# Fitting an antibody to CsgE, side chain by side chain

The target is the curli production assembly/transport component CsgE from Caballeronia: MENSFVHKGFTVSMNAVRNDADPERVRFDVTVAIEDISTGQFLLNETRPAEAQDKEQMTAERALNLSAREARNLIDGGHTA

The starting antibody Fv, with its heavy and light chains each numbered sequentially: VH: EVQLVESGGGLVQPGRSLRLSCTTSGFTFSDAAMSWFRQAPGKGLEWVGFILSKRFGGTAEYAAFVKGRFTISRDDSRSIAYLQMTSLKPEDTAVYYCSRRINSDDIKYYWGQGTLVTVSS VL: DILMTQTPLSLSVTPGQPASISCKSSQSLQQNNLPALLYWYLQKPGQSPQLLIYEVSERASGVPERFSGSGSGTDFTLKIRRVEAEDVGVYYCMQAVQSHYTFGQGTKVEIK

A model of the two together, with the target as the first chain:
């Protein structure tokens, strides 16, 4: 499942792929790419797991939403300590 | 323990310049985008602009009303953001805030206490 | 710029009663099936603004459950289920969908 958006002069592209390695849990691997629109350079291109931290099952939409928030926070410098 | 302290405000005549500083501590400043906001007396909040971290280009963007008059810059070695204001007008009279966005992990956005700029003859 | 319009601009509430604040944007804040970047801030008297709600409906850390946000597209609502004395101040909505942010005019909430 794919989605993309523009944030502060960067294109954020995301692709969520289901990971069936654990038969007891639904997980997704999300590839996130952040590209500078003006230069075309990629500043990030990573794949990370998206895991539910509560009892709710992970979905592709939820994985994309979490990854979008993380990408915006990274561009805005919103790290937690 | 995150702290942001705005300074450099004061009374200034129209057409003059003023430099505001945002001194920060308690976080890794070089990784943060920094924003400036303002609030005219008795009025609402208004975004002035931001500056990105150097990792993301270190570029600044501004609200339309600012274009050409204000410059946002950063000194990562001192953990300070700056707002250089030129050609000041009476309508620029406001409390100016710097702000850092904390991520979506339920940590509040951090705003400074503000510094008052009064533009009057 | 995206214009943000709040209604009402002033609200006087009896303690323990509900309050509701509307925020409308001049264009859609919808972002390719992602949550809209619509934020709610509270500025208590004499204080800097503090975040209440991010991404339409997510409560910031330490924000009581009596605060809730909803909406989509151009229409958003902040609700306070039971107003308390500490809830007085000016409430602002803000959009961050584009490069630069814009705020609503503010809604002043007072206790009767």
């Amino acid at each position: 499942m794919e989605n993309s958006f523009v944030h502060k002069g960067f294109t954020v592209s995301m692709n969520a792929v289901r990971n069936d390695a654990d038969p007891e849990r639904v997980r997704f691997d999300v590839t996130v790419a952040i590209e500078d629109i003006s230069t075309g350079q990629f500043l990030l291109n990573e794949t990370r797991p998206a895991e539910a931290q509560d009892k709710e099952q992970m979905t592709a939409e939820r994985a994309l939403n979490l990854s979008a928030r993380e990408a915006r926070n990274l561009i805005d410098g919103g790290h937690t300590a | 323990e995150v702290q942001l302290v705005e300074s450099g405000g004061g009374l200034v005549q129209p057409g003059r310049s003023l430099r505001l500083s945002c001194t920060t501590s308690g976080f890794t400043f070089s990784d943060a985008a920094m924003s400036w906001f303002r609030q005219a007396p008795g009025k609402g909040l208004e975004w002035v602009g931001f500056i990105l971290s150097k990792r993301f280009g270190g570029t600044a963007e501004y609200a339309a009303f600012v274009k050409g008059r204000f410059t946002i810059s950063r000194d990562d070695s001192r953990s300070i953001a700056y707002l250089q204001m030129t050609s000041l007008k009476p309508e620029d009279t406001a409390v100016y805030y710097c702000s850092r966005r904390i991520n979506s992990d339920d940590i509040k956005y951090y705003w400074g206490q503000g510094t008052l700029v009064t533009v009057s003859s | 710029d995206i214009l943000m319009t709040q209604t009402p601009l002033s609200l006087s509430v009896t303690p323990g009663q509900p309050a509701s604040i509307s925020c409308k944007s001049s264009q859609s804040l919808q972002q390719n099936n992602l949550p809209a970047l619509l934020y709610w801030y509270l500025q208590k008297p004499g204080q800097s603004p503090q975040l209440l709600i991010y991404e339409v409906s997510e409560r910031a850390s330490g924000v009581p459950e009596r605060f809730s946000g909803s909406g989509s597209g151009t229409d958003f609502t902040l609700k306070i289920r039971r107003v308390e004395a500490e809830d007085v101040g000016v409430y602002y909505c803000m959009q961050a969908v584009q490069s630069h942010y814009t705020f609503g005019q503010g809604t002043k909430v007072e206790i009767k």

All structures and binding effects described here are computed predictions, and none has been measured.

1. What does heavy R101S do to the starting design? The replacement is predicted to be beneficial, and this variant becomes the running best. In CDR-H3, the arginine forms a salt bridge with target D76 and a hydrogen bond with target N73, while the serine makes no lasting contact. Those losses do not explain the gain, though the long arginine may cost more to accommodate than its bonds return.

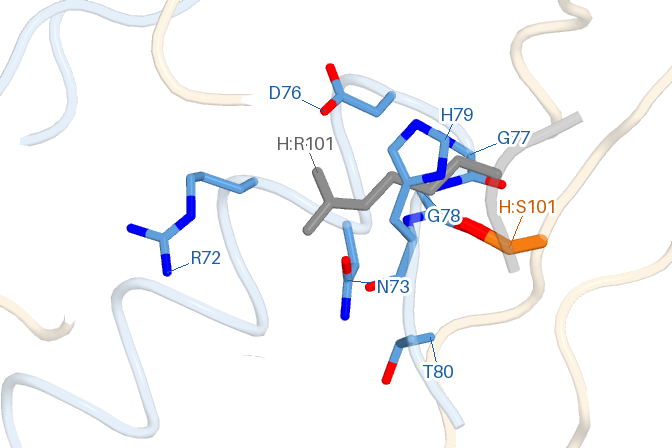
Heavy R101S near target N73 and D76, with the old side chain in gray, the new one in orange and target residues in blue. Only one of the repeated predictions is pictured each time, with dashes for its possible hydrogen bonds; some don't hold up in repeat predictions, and the text doesn't count them.

2. How does light L37K compare with the running best? It scores far below and is dropped. The CDR-L1 leucine rests against target R72, and with lysine the calculation cannot place the antibody reliably. A likely reason is that a neutral surface suited to the arginine's hydrocarbon stem gives way to a repelling positive charge.

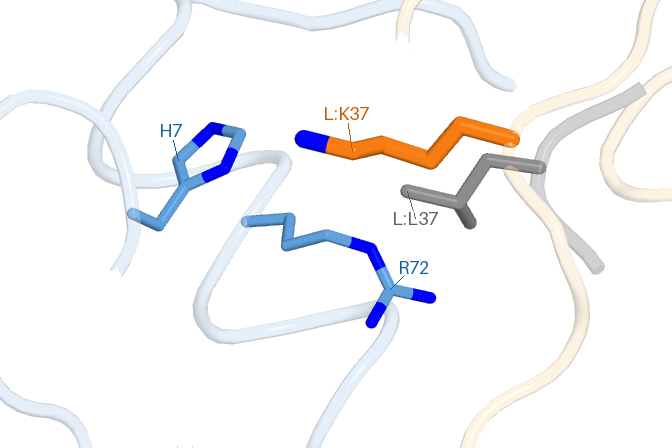
Light L37K overlaid on the earlier pose, beside target H7 and R72.

3. What happens with light Y101K, in CDR-L3? The calculation strongly disfavors it, so the tyrosine stays. That tyrosine both lies against target K8, a loop residue, and hydrogen bonds to it. The variant has no trustworthy pose to inspect, but exchanging the ring and hydroxyl for a second lysine plausibly removes K8's support and puts like charges together.

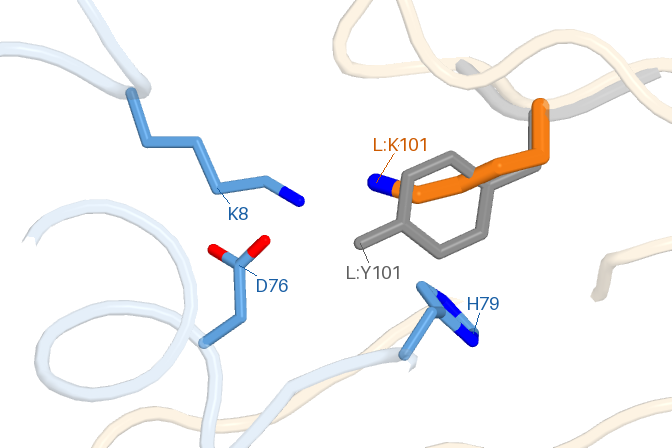
Light Y101K overlaid on the earlier pose, with target K8, D76 and H79.

4. How do heavy Y109F and light Y101R fare together? The pair is computed to be highly unfavorable and is set aside. Heavy Y109, in CDR-H3, has no persistent contact with the target, whereas light Y101 holds target K8. The variant's pose is uncertain. Another positive charge beside K8 is the natural suspect, although this pair alone cannot assign the blame.

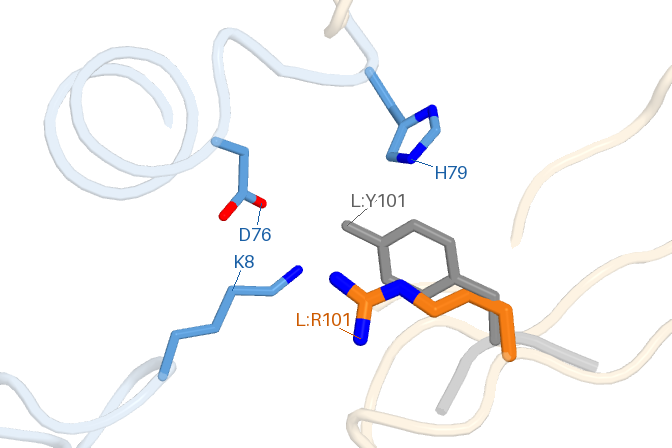
Light Y101R overlaid on the earlier pose, near target K8, D76 and H79.

5. What comes of combining heavy A33Y with heavy F56M? This variant is a much poorer predicted binder, and neither replacement is kept. In CDR-H1, tyrosine preserves the alanine's backbone hydrogen bond to target D76 and adds packing and a hydrogen bond with target K8. In CDR-H2, methionine still reaches target F10, L43 and I75, but loses the phenylalanine's contact with target L74. The pose also moves, and heavy R55 loses its hydrogen bond to the target L43 backbone. The tyrosine may be too bulky, or the methionine may fill the hydrophobic patch less well; their effects cannot be separated.

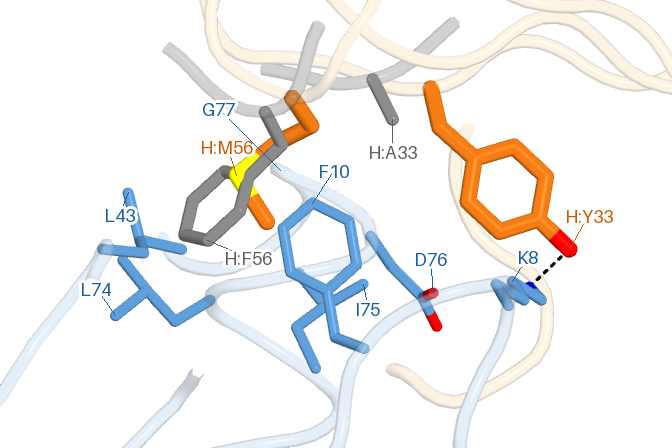
Heavy A33Y and F56M among target K8, F10, L43, L74, I75 and D76.

6. What is the effect of heavy D105L, in CDR-H3? It is predicted to be neutral, leaving the running best unchanged. The aspartate only grazes target R69, and the leucine only grazes target H79. The position seems too peripheral for either charge or hydrophobicity to matter much.

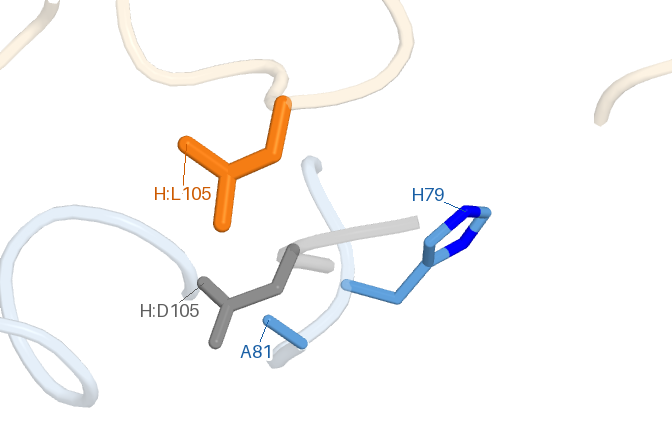
Heavy D105L near target H79 and A81, with the earlier binder overlaid on the new pose.

7. What does light Y101R do on its own? It is predicted to be severely deleterious and is discarded. Once more the tyrosine that holds target K8 is gone, and no dependable pose emerges. This replacement is therefore enough to produce a large drop without heavy Y109F. Lysine and arginine fare alike here, consistent with K8 preferring a neutral aromatic neighbor to a positive one.

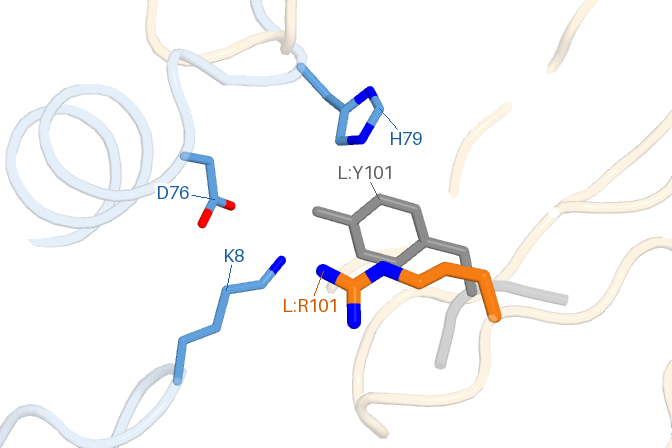
Light Y101R alone, overlaid on the earlier pose with target K8, D76 and H79.

8. How does the calculation treat heavy R55K, in CDR-H2? The variant scores about level with the running best, which keeps its arginine. Lysine gives up the hydrogen bond to the target L43 backbone and merely brushes that residue. Elsewhere, light L34 gains contact with target N3, and light E55 stops packing against target R69. These shifts may offset one another, or the hydrogen bond may simply contribute little.

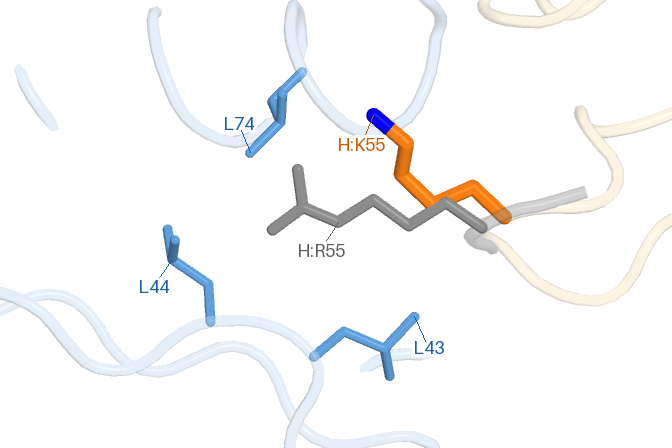
Heavy R55K beside target L43, L44 and L74.

9. Where do light E55G and light M94I take the design? The calculation disfavors the pair, and it goes no further. The CDR-L2 glutamate forms salt bridges with target R69 and R72, about a turn apart on a helix, and glycine offers them nothing. Position 94, in CDR-L3, stays clear of the target with either side chain. The lost charge pairing is the likelier cause, though an internal effect of the isoleucine remains possible.

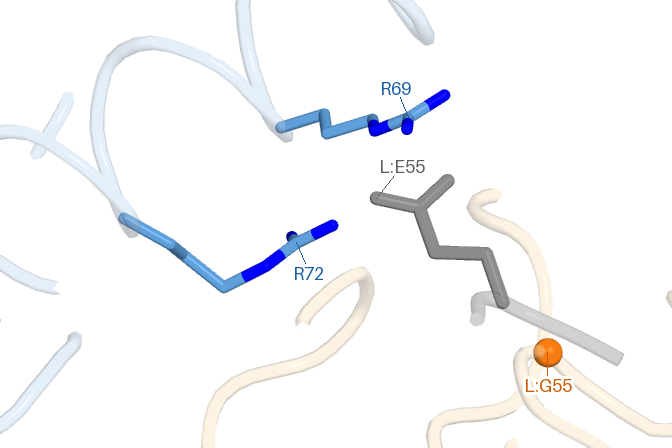
Light E55G opposite target R69 and R72.

10. What about heavy L52F, in CDR-H2? It is computed to be unfavorable, so leucine remains. The leucine sits against target K8, and phenylalanine keeps that contact while reaching target F10 and I75 as well. The added contacts do not account for the decline. Perhaps the rigid ring crowds a patch that heavy F56 already occupies.

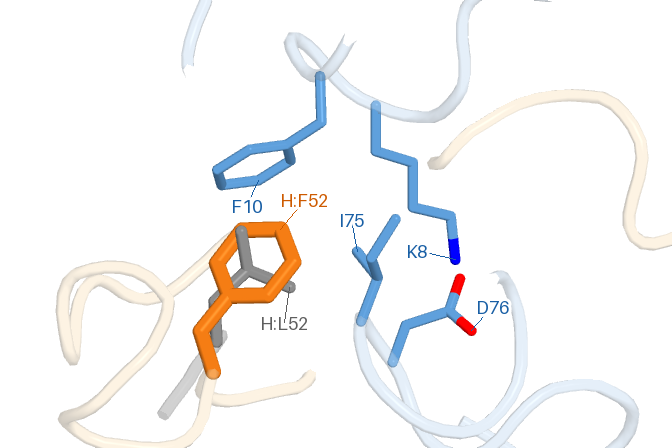
Heavy L52F with target K8, F10, I75 and D76.

11. What follows from light Y54E together with light E55L? The variant scores below the running best and is not adopted. Framework position 54 trades packing against target R69 for a salt bridge with it, while leucine at 55 only skims target R69 and R72. Heavy L52 also picks up contact with target F10. In effect the negative charge moves over by one residue, leaving R72 without that partner and R69 without the ring. Either loss could matter, but both variants that remove light E55 decline, which suggests it is well placed.

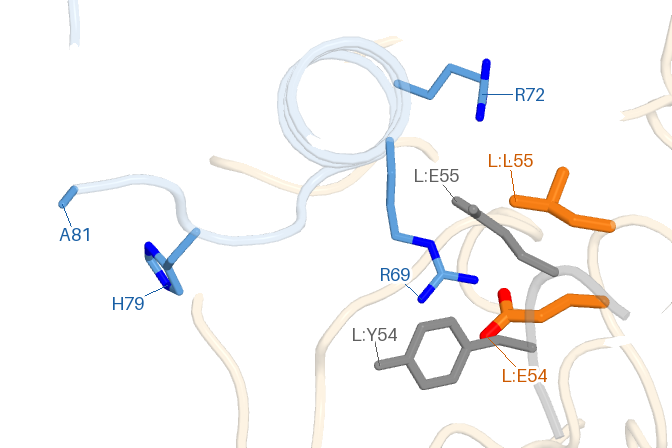
Light Y54E and E55L near target R69 and R72.

12. How does heavy S101V perform alongside heavy I107A? The calculation favors this CDR-H3 pair, and both replacements enter the running best. Valine lightly touches target D76, where serine had no regular contact, and position 107 stays off the target before and after. So small a change in contacts explains little. The loop may settle more comfortably, but neither replacement can be credited alone.

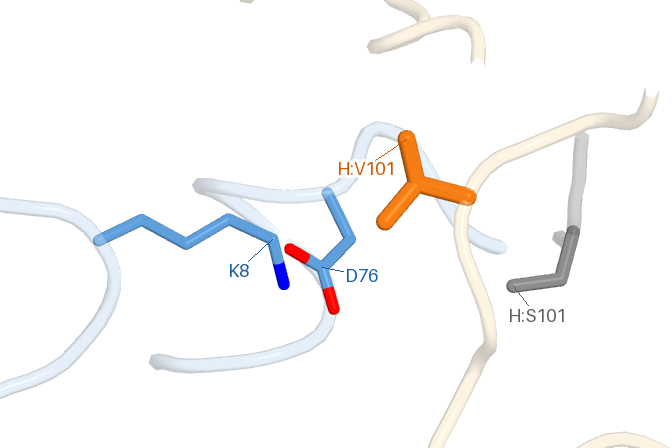
Heavy S101V near target K8 and D76, with the earlier binder overlaid on the new pose.

13. What does heavy I102F bring to CDR-H3? Its computed effect is negligible, and isoleucine is retained. Both side chains make only glancing contact with target D76, so the larger ring apparently finds no extra surface to bury.

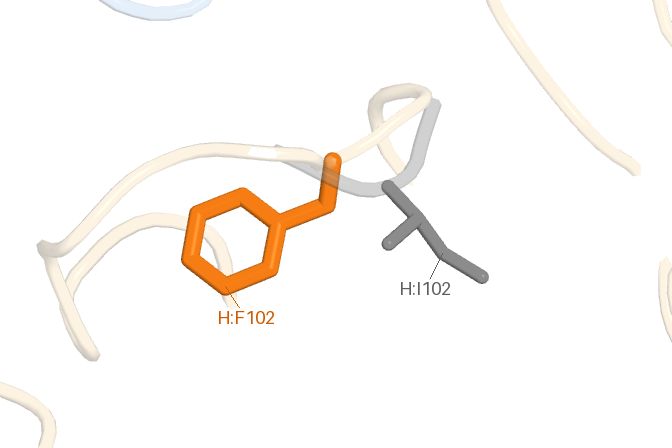
Heavy I102F, with no target residue close enough to be drawn.

14. How does light A96E, in CDR-L3, turn out? The variant is a better predicted binder and takes over as the running best. Alanine does not engage the target, but glutamate forms a salt bridge with target K8. Light S99 now also lies against K8 and hydrogen bonds to its backbone, while light Q31 loses a hydrogen bond to the target V6 backbone. The closer hold on K8 appears to outweigh that loss, and it fits the results at light 101, where positive charge near this lysine is disfavored.

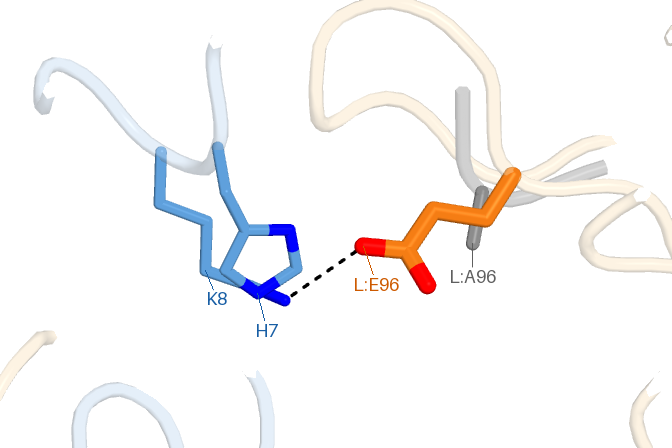
Light A96E next to target H7 and K8.

15. What is the result of heavy F27L, in CDR-H1? The calculation is essentially indifferent, and the replacement is not carried forward. Neither side chain keeps up a contact with the target, which probably explains why losing the ring matters so little.

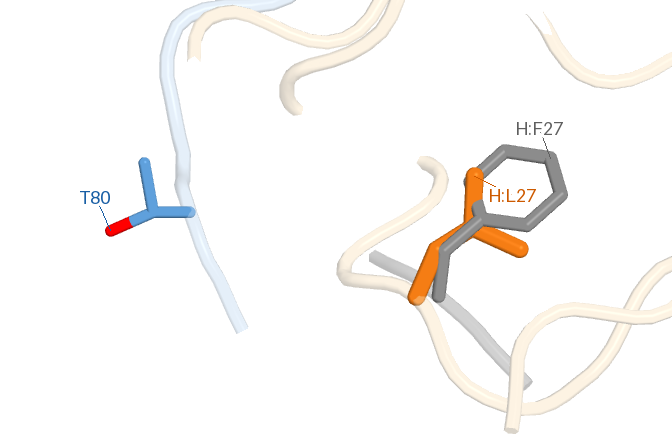
Heavy F27L with target T80.

16. Where does heavy I102L land? It scores about the same as the running best, which stands. The isoleucine now just brushes target N73 and G78, and leucine loses even those faint contacts. Together with the phenylalanine result, this suggests the position is insensitive to which of these hydrophobic shapes it carries.

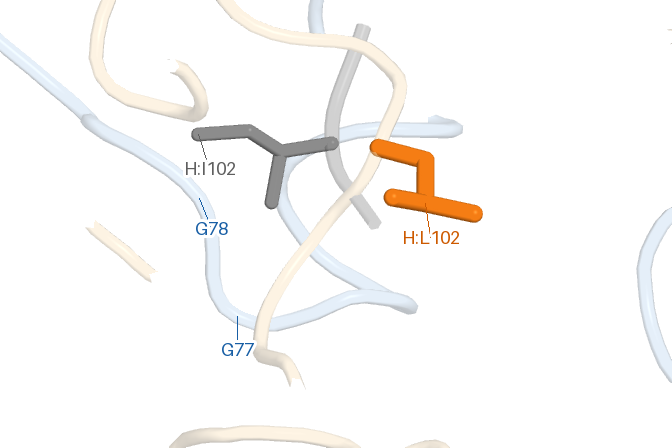
Heavy I102L near target G77 and G78.

The best design overall is variant 14, which differs from the start by heavy R101V, heavy I107A and light A96E. It is a far better predicted binder than the starting antibody, with moderate confidence in its modelled interface.

Its sequence is: VH: EVQLVESGGGLVQPGRSLRLSCTTSGFTFSDAAMSWFRQAPGKGLEWVGFILSKRFGGTAEYAAFVKGRFTISRDDSRSIAYLQMTSLKPEDTAVYYCSRVINSDDAKYYWGQGTLVTVSS VL: DILMTQTPLSLSVTPGQPASISCKSSQSLQQNNLPALLYWYLQKPGQSPQLLIYEVSERASGVPERFSGSGSGTDFTLKIRRVEAEDVGVYYCMQEVQSHYTFGQGTKVEIK

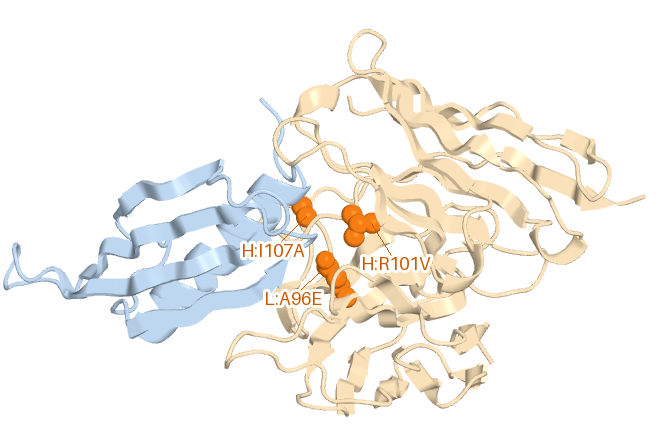
The final complex, with the target in pale blue, the antibody in pale orange and the side chains that differ from the start as orange spheres.

What does CsgE want from a binder? Around target K8, the predictions favor a glutamate at light 96 to pair with the charge and a tyrosine at light 101 to hydrogen bond, with light S99, heavy F50 and heavy L52 lying against the lysine. Along the target helix, they favor keeping light E55 to bridge R69 and R72, flanked by the uncharged light Y54 and L37.

They also support keeping phenylalanine at heavy 56 on the hydrophobic patch of target F10, L43, L74 and I75, and a small alanine at heavy 33 against target D76, though these two were only changed together. Light Q31, N32, L34 and P35 add contacts with the target's N-terminal strand and helix, and heavy R100 and N103 hydrogen bond to the target, but all of these remain untested.

The calculations argue against positive side chains at light 37 and 101, an aromatic ring at heavy 52, and variants that remove the acid at light 55. Heavy 27, 55, 102 and 105 tolerate the replacements tried without gaining from them. At heavy 101, a small uncharged residue is favored over arginine despite the lost salt bridge, so more contacts need not mean stronger predicted binding.